Student: A phenylalanine lies on a strand of this target, in a site it shares with other aromatic rings and several charged loops. The protein is a MepB family member from Bacteroidota, and its partner is a helical minibinder of 83 residues.

Target: MIKELSRIEDFVFKTLQLNLSNIETDLECEEYFGHNFSLNTFKIKFRKAKITPTKNGQFVTLWRRNSDGKTEPFNASDDFDFYLIATEKDTQFGFFIFPKKVLSEKQILTNDQKEGKRGFRVYTNWDEPESKQAEKTKNWQTKYFIDISDNSDIDFNKFKNIIEEIL

Starting binder: MIKEFLKFLEEQNTEYMIEMLNQLGKKVGLDNMSSKQLVDFVRDLIFIVEYELDEGEDIGVSKELLEKLKKFYDKLEEKYKKQ

Predicted starting complex, target first:
């Protein structure tokens, strides 16, 4: 199991008595460390975001291939519950846990009204936005961000609230 | 940087464009990219530009320049498919 996912398991999942099972590598997303797994009964898509040469924040791709072999966004009807996106910057480490509904509302997933995106930018608490649009993006995204840089100062209640709100 | 890079797309041969992409890759720790890494890197640049344009960010890249980047990607993918 990759070190990023092991760290999240050791300091968050095990502490909250959540069982990680059925882990499979997503071979189409190896650059972003793509995995799929179950957390108890929740279906999780996992990625690690990348620093890009273009702009502050990090980028993650979330796409699948259609029947023509071309890339397309995931769909709000697809069978998963959360996207878990690890981020690392210098000595800092944390992750986003986005409910599928939030990603649909933010037009990242394809829904009945609009085609989604094949990737998007994430802004952690440690990223400094460079525009008003980036500030707006950071503001909603950090509601789903769990900082685990210091393993003695993890907001377990925030994580539980995000997971339980779906239920 | 990406704006300047895309402005040179129209007038550059494929080999020069690959060199510029390797220089961009080095800024994110991708040194001496394989053919697959290069193709994936250009694909990700396209997704980044598409995302930023959809968000209304002024990144200095027009939709026309984005389409030229997509055509360059098609050339790269075809070139390295034979390997």
């Amino acid at each position: 199991m990759i070190k990023e996912l092991s760290r999240i398991e050791d300091f968050v999942f095990k502490t909250l008595q959540l069982n990680l099972s059925n882990i499979e590598t997503d071979l189409e997303c190896e650059e972003y460390f793509g995995h799929n797994f179950s957390l108890n009964t929740f279906k999780i898509k996992f990625r690690k975001a990348k620093i890009t040469p273009t702009k502050n924040g990090q980028f993650v791709t979330l796409w699948r291939r259609n029947s023509d072999g071309k890339t397309e966004p995931f769909n709000a009807s697809d069978d998963f519950d959360f996207y878990l996106i690890a981020t690392e910057k210098d000595t800092q480490f944390g992750f986003f846990i986005f409910p599928k509904k939030v990603l649909s509302e933010k037009q990242i997933l394809t829904n009945d009204q609009k085609e989604g995106k094949r990737g998007f930018r994430v802004y952690t608490n440690w990223d400094e936005p460079e525009s008003k649009q980036a500030e707006k993006t950071k503001n909603w995204q950090t509601k789903y961000f769990i900082d685990i840089s210091d393993n003695s100062d993890i907001d377990f209640n925030k994580f539980k609230n995000i997971i339980e709100e779906i239920l | 940087m990406i704006k300047e890079f895309l402005k040179f797309l129209e007038e550059q041969n494929t080999e020069y464009m690959i060199e510029m992409l390797n220089q961009l890759g080095k800024k994110v720790g991708l040194d001496n990219m394989s053919s697959k890494q290069l193709v994936d890197f250009v694909r990700d640049l396209i997704f980044i530009v598409e995302y930023e344009l959809d968000e209304g960010e002024d990144i200095g890249v027009s939709k026309e320049l984005l389409e030229k980047l997509k055509k360059f990607y098609d050339k790269l993918e075809e070139k390295y498919k034979k390997q």

Tutor: None of this comes from an assay: the structures and all effects on binding are a model's predictions.

Student: Binder E52, on helix 3, forms salt bridges with target K55 and R121. If E to Y at position 52 were the only difference from the start, would binding remain the same?

Tutor: Yes, it is predicted to stay about the same. Tyrosine lies against both residues and hydrogen-bonds to R121, perhaps making up for the lost salt bridges. The start remains the running best.

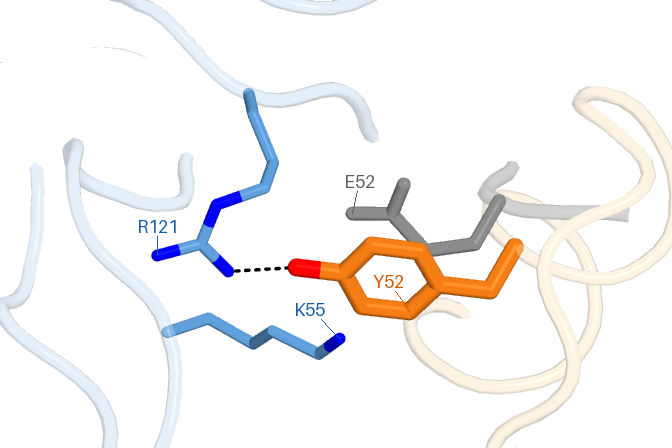
E to Y at position 52 beside target K55 and R121, with the old side chain gray, the new one orange and target residues blue. In every panel, a dashed line is a polar contact in that particular model; the text goes by what most predictions agree on, which may be fewer bonds.

Student: Binder F47 rests against target F59, W63, T71 and R118. Say we engineer F to S at position 47. Gain, loss, or no real change?

Tutor: No real change is predicted, and F47 stays. Serine touches only target F59, so the contacts don't explain why losing the ring costs so little.

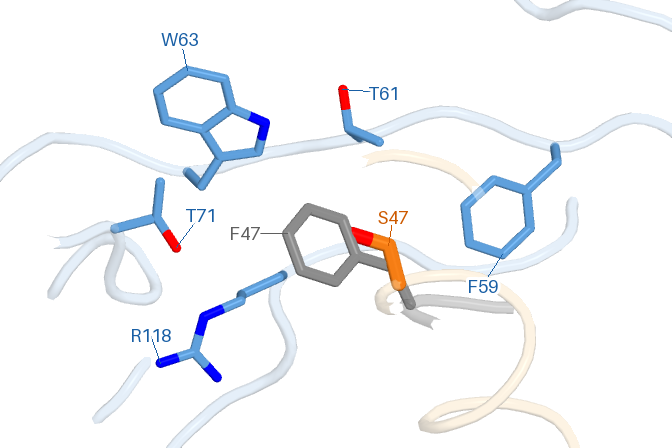
F to S at position 47, with target F59, T61, W63, T71 and R118.

Student: After F to R at position 47, replacing that same ring, how well does the binder bind?

Tutor: Less well, the model suggests. It cannot place this mutant reliably, so there are no new contacts to interpret. A positive charge may be unwelcome near target R118.

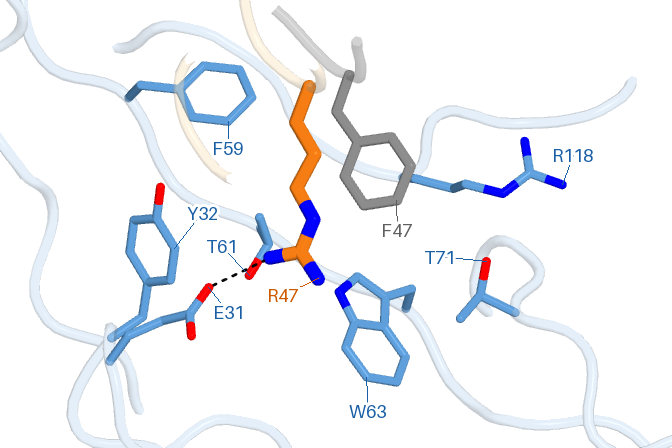
F to R at position 47, among target residues including Y32, F59, W63 and R118.

Student: Would F to Q at position 47 leave it binding any differently from the running best?

Tutor: Yes, far more weakly by prediction, and again its placement is uncertain. Since serine is tolerated, loss of the ring cannot be the whole reason. Longer polar side chains may be costly to bury here.

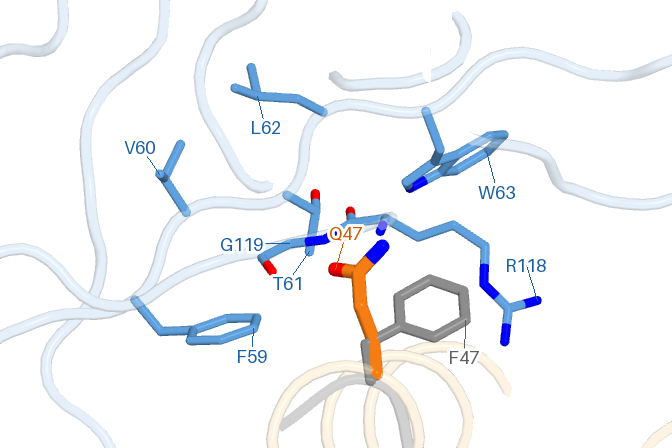
F to Q at position 47, laid onto the earlier design's pose, near target F59, T61, W63 and R118.

Student: Binder R43 sits near target R65, another positive charge. After R to I at position 43, does the binder bind more or less avidly?

Tutor: Less avidly in the model, so R43 stays. Isoleucine removes the like-charge pairing but finds no lasting contact. Arginine's reach or polarity may be worth more than the repulsion costs.

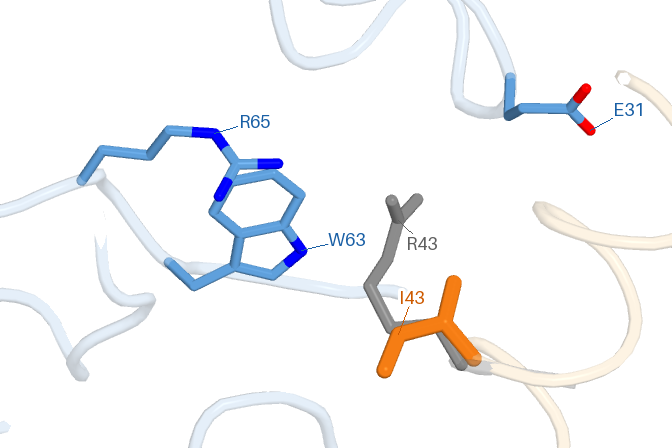
R to I at position 43, with target E31, W63 and R65.

Student: Binder E55 has a salt bridge to target K117 and a hydrogen bond to Q133. With E to H at position 55 as the only difference, would binding remain the same?

Tutor: Yes, roughly, as computed, and E55 is retained. Histidine only grazes target K117, and binder E52 and D54 lose salt bridges. New contacts with target L27, T52 and P53 may compensate.

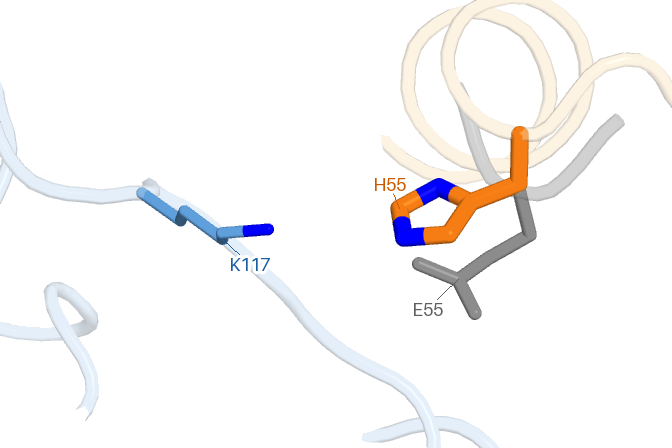
E to H at position 55 near target K117, with the old binder laid onto the new pose.

Student: Binder E19, on helix 2, has no lasting contact with the target. Say we introduce E to A at position 19. Gain, loss, or no real change?

Tutor: A predicted gain, making this the running best. Alanine settles against target P53. Binder M20 now meets target T52, binder Q23 hydrogen-bonds to the backbone of target I51, and binder F47 reaches target T61. A small nonpolar side chain probably lets the helix lie closer to the proline's loop.

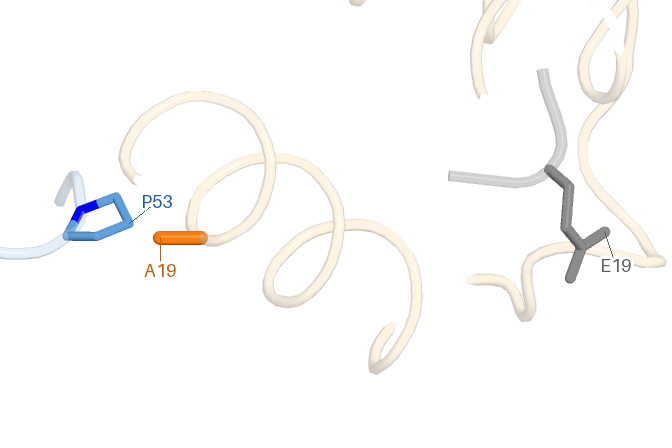
E to A at position 19 near target P53, with the old binder laid onto the new pose.

Student: Binder D44 touches and hydrogen-bonds to target Y32 and pairs with K50, while lying near the target's negative E31. After D to S at position 44, how well does it bind?

Tutor: Probably better, by prediction, so S44 joins A19 in the running best. Serine keeps the contacts with target Y32. Relief from repulsion by E31 seems to outweigh the lost salt bridge.

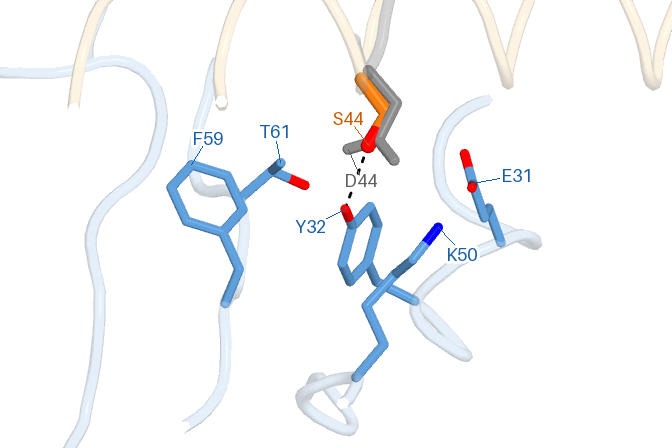
D to S at position 44, with target E31, Y32, K50, F59 and T61.

Student: Binder I48 leans on target F59. Would I to Y at position 48 make it bind any differently?

Tutor: No, essentially no differently in the model, and it isn't carried forward. Tyrosine touches target T52 and F59 and hydrogen-bonds to R121. However, binder M20 loses target T52 and binder F47 loses target F59, so the larger ring may simply take over its neighbors' contacts.

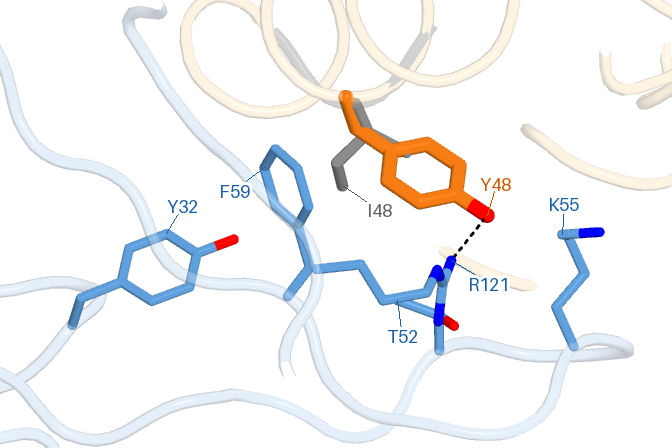
I to Y at position 48, with target Y32, T52, K55, F59 and R121.

Student: Binder S44 bonds to target Y32, while binder F47 touches target F59, T61, W63, T71 and R118. After S to N at position 44 together with F to L at position 47, is binding more or less avid?

Tutor: Less avid, the prediction says, and neither is kept. Asparagine hydrogen-bonds to target E31 and Y32, but leucine retains only F59 and R118. The binder shifts, and its A19 and M20 lose their hold on the target's proline loop. Poorer packing may be responsible, though neither substitution can be blamed alone.

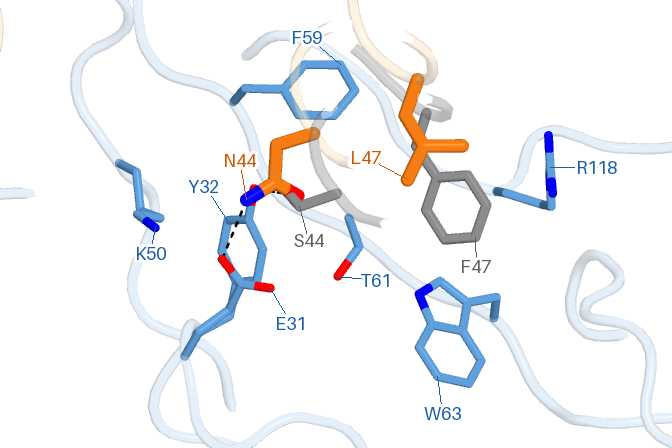
S to N at position 44 and F to L at position 47, near target E31, Y32, F59, W63 and R118.

Student: Binder Q23 bonds to the backbone of target I51 and touches P53. If Q to F at position 23 were the only difference, would binding remain the same?

Tutor: Yes, about the same is expected, so Q23 stays. The ring lies against target I51 and P53, while binder A19 loses its contact. Nonpolar packing may stand in for the hydrogen bond.

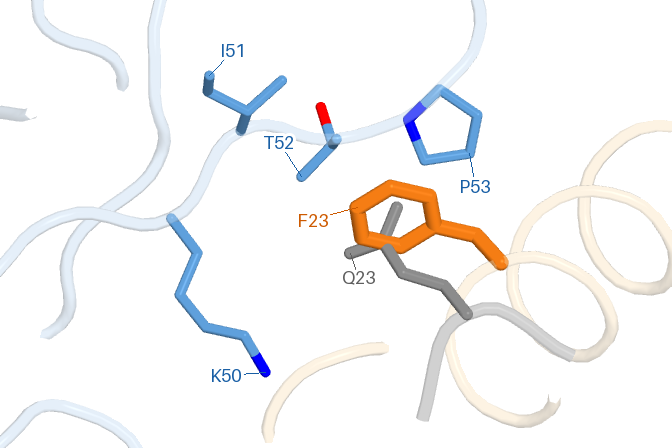
Q to F at position 23, with target K50, I51, T52 and P53.

Student: Binder F41 just brushes target E31. Say we build in F to K at position 41. Gain, loss, or no real change?

Tutor: No real change in predicted binding, and the running best stands. Lysine forms a salt bridge with target E31. That may be offset because binder A19 loses its contact, binder Q23 loses its hydrogen bond, and binder K70 approaches the target's positive R118.

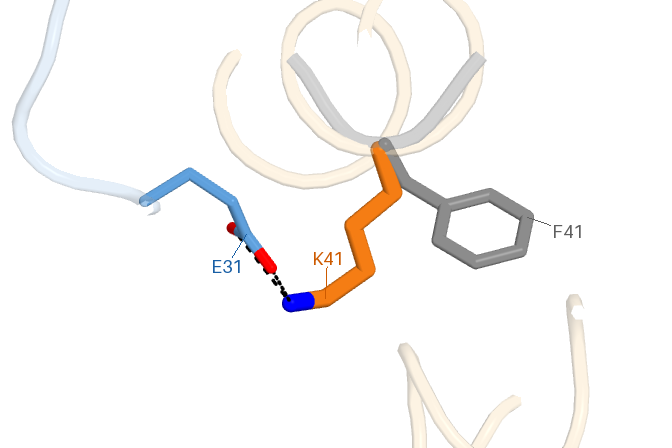
F to K at position 41, with target E31.

Student: Binder I48 touches target F59, whereas binder L65, on helix 4, has no lasting target contact. After I to Q at position 48 and L to Q at position 65, how well does it bind?

Tutor: Far better, according to the model, and both enter the running best. Binder Q48 still touches target F59, and Q65 still has no steady partner. The gains are on helix 2: binder E15 meets target T54, and binder Y16 lies against target T52 and hydrogen-bonds to R121. Some contacts go, including a salt bridge from binder E77 to target R65. The helices may settle differently, but the credit cannot be assigned to either substitution alone.

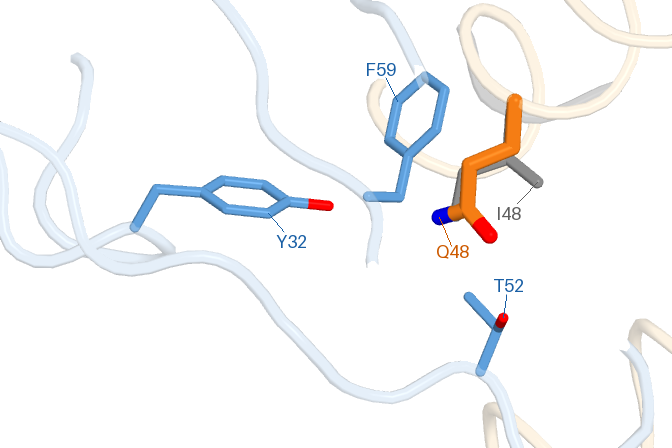
I to Q at position 48, with target Y32, T52 and F59.

Student: Binder Q48 now rests on target F59, and binder E55 engages target K117 and Q133. Would Q to Y at position 48 plus E to Q at position 55 leave it binding any differently?

Tutor: Yes, more weakly as modelled, so both are dropped. Tyrosine adds contacts with target T52 and R121, just the partners binder Y16 loses, which suggests competition. Binder Q55 keeps the hydrogen bond to target Q133 but lacks the salt bridge. Either substitution could contribute.

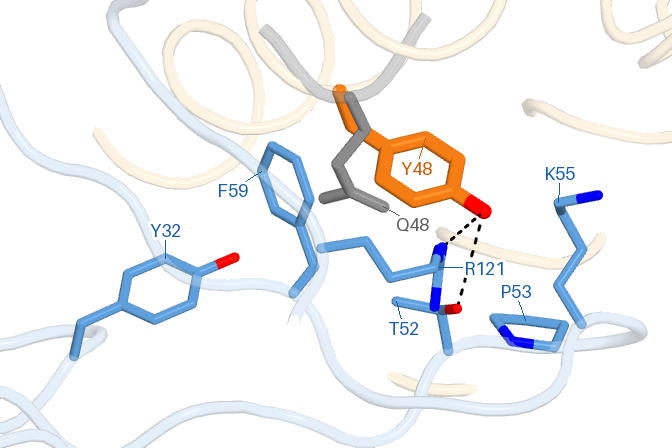
Q to Y at position 48, near target T52, F59 and R121.

Student: Binder A19 sits against target P53. After A to R at position 19, does it bind more or less avidly?

Tutor: Less avidly, by prediction, so alanine stays. Arginine touches target P53 and T54 and bonds to the P53 backbone. Yet binder Y16 trades target T52 and R121 for T54, which binder E15 loses. With glutamate also ranking below alanine, this position seems to suit a small side chain.

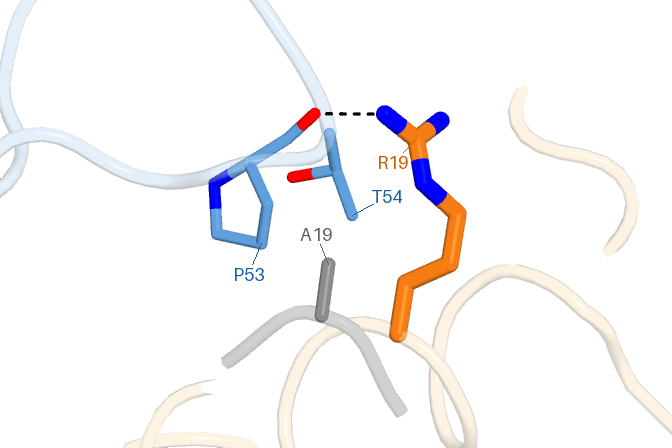
A to R at position 19, with target P53 and T54.

Student: Binder Q23 still touches target P53 and bonds to the I51 backbone. If Q to A at position 23 were the only difference, would binding remain the same?

Tutor: No, it is expected to decrease. Alanine reaches target P53 but not I51, and binder E15 and Y16 again lose their contacts. Since phenylalanine is tolerated in an earlier background, reaching I51 may matter more than the hydrogen bond itself.

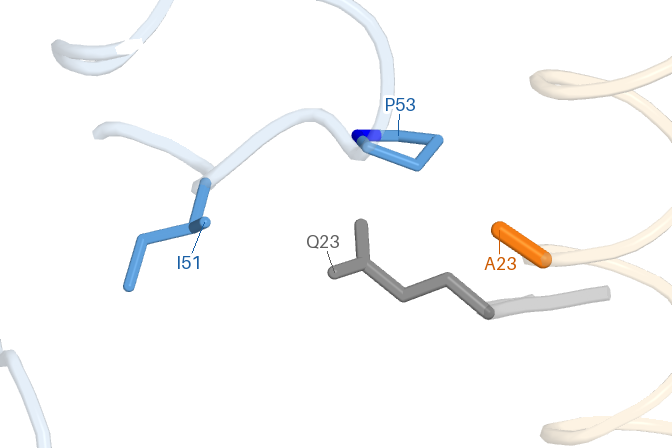
Q to A at position 23, with target I51 and P53.

Student: Which design comes out best overall?

Tutor: The one carrying E to A at position 19, D to S at position 44, I to Q at position 48 and L to Q at position 65. It is predicted to bind far better than the start, with a confidently modelled interface.

Its sequence: MIKEFLKFLEEQNTEYMIAMLNQLGKKVGLDNMSSKQLVDFVRSLIFQVEYELDEGEDIGVSKEQLEKLKKFYDKLEEKYKKQ

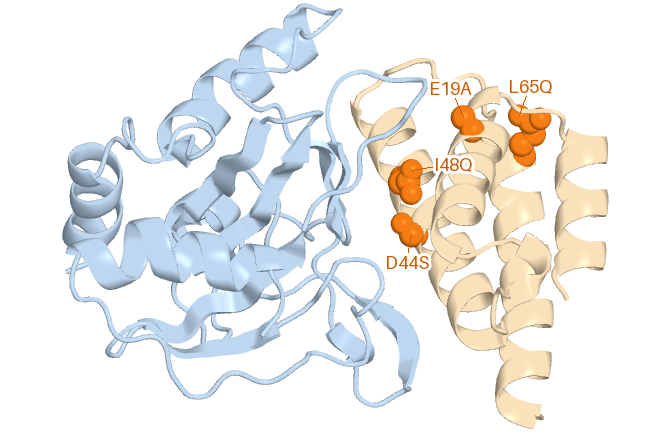
The whole final complex, with the target pale blue, the binder pale orange and side chains that differ from the start as orange spheres.

Student: What does this target want from a binder?

Tutor: The predictions favor helix 3 covering the target's aromatic patch around F59, using binder F47, Q48 and Y51. Acidic binder residues E50, E52, E55 and E57 pair with target R118, R121, K117 and K55, respectively. Near target E31, binder position 44 does better with a small, neutral hydrogen-bonding side chain than with aspartate.

They also favor helix 2 lying along the target loop from I51 to T54, with a small residue at binder position 19, one long enough to reach the loop at 23, and room for binder Y16 to meet target R121. Glutamines at 48 and 65 are favored as a pair.

On the binder, they disfavor arginine or glutamine at 47, isoleucine at 43, long charged residues at 19 and alanine at 23. Here, a new contact that comes at the expense of neighboring ones often brings no predicted gain.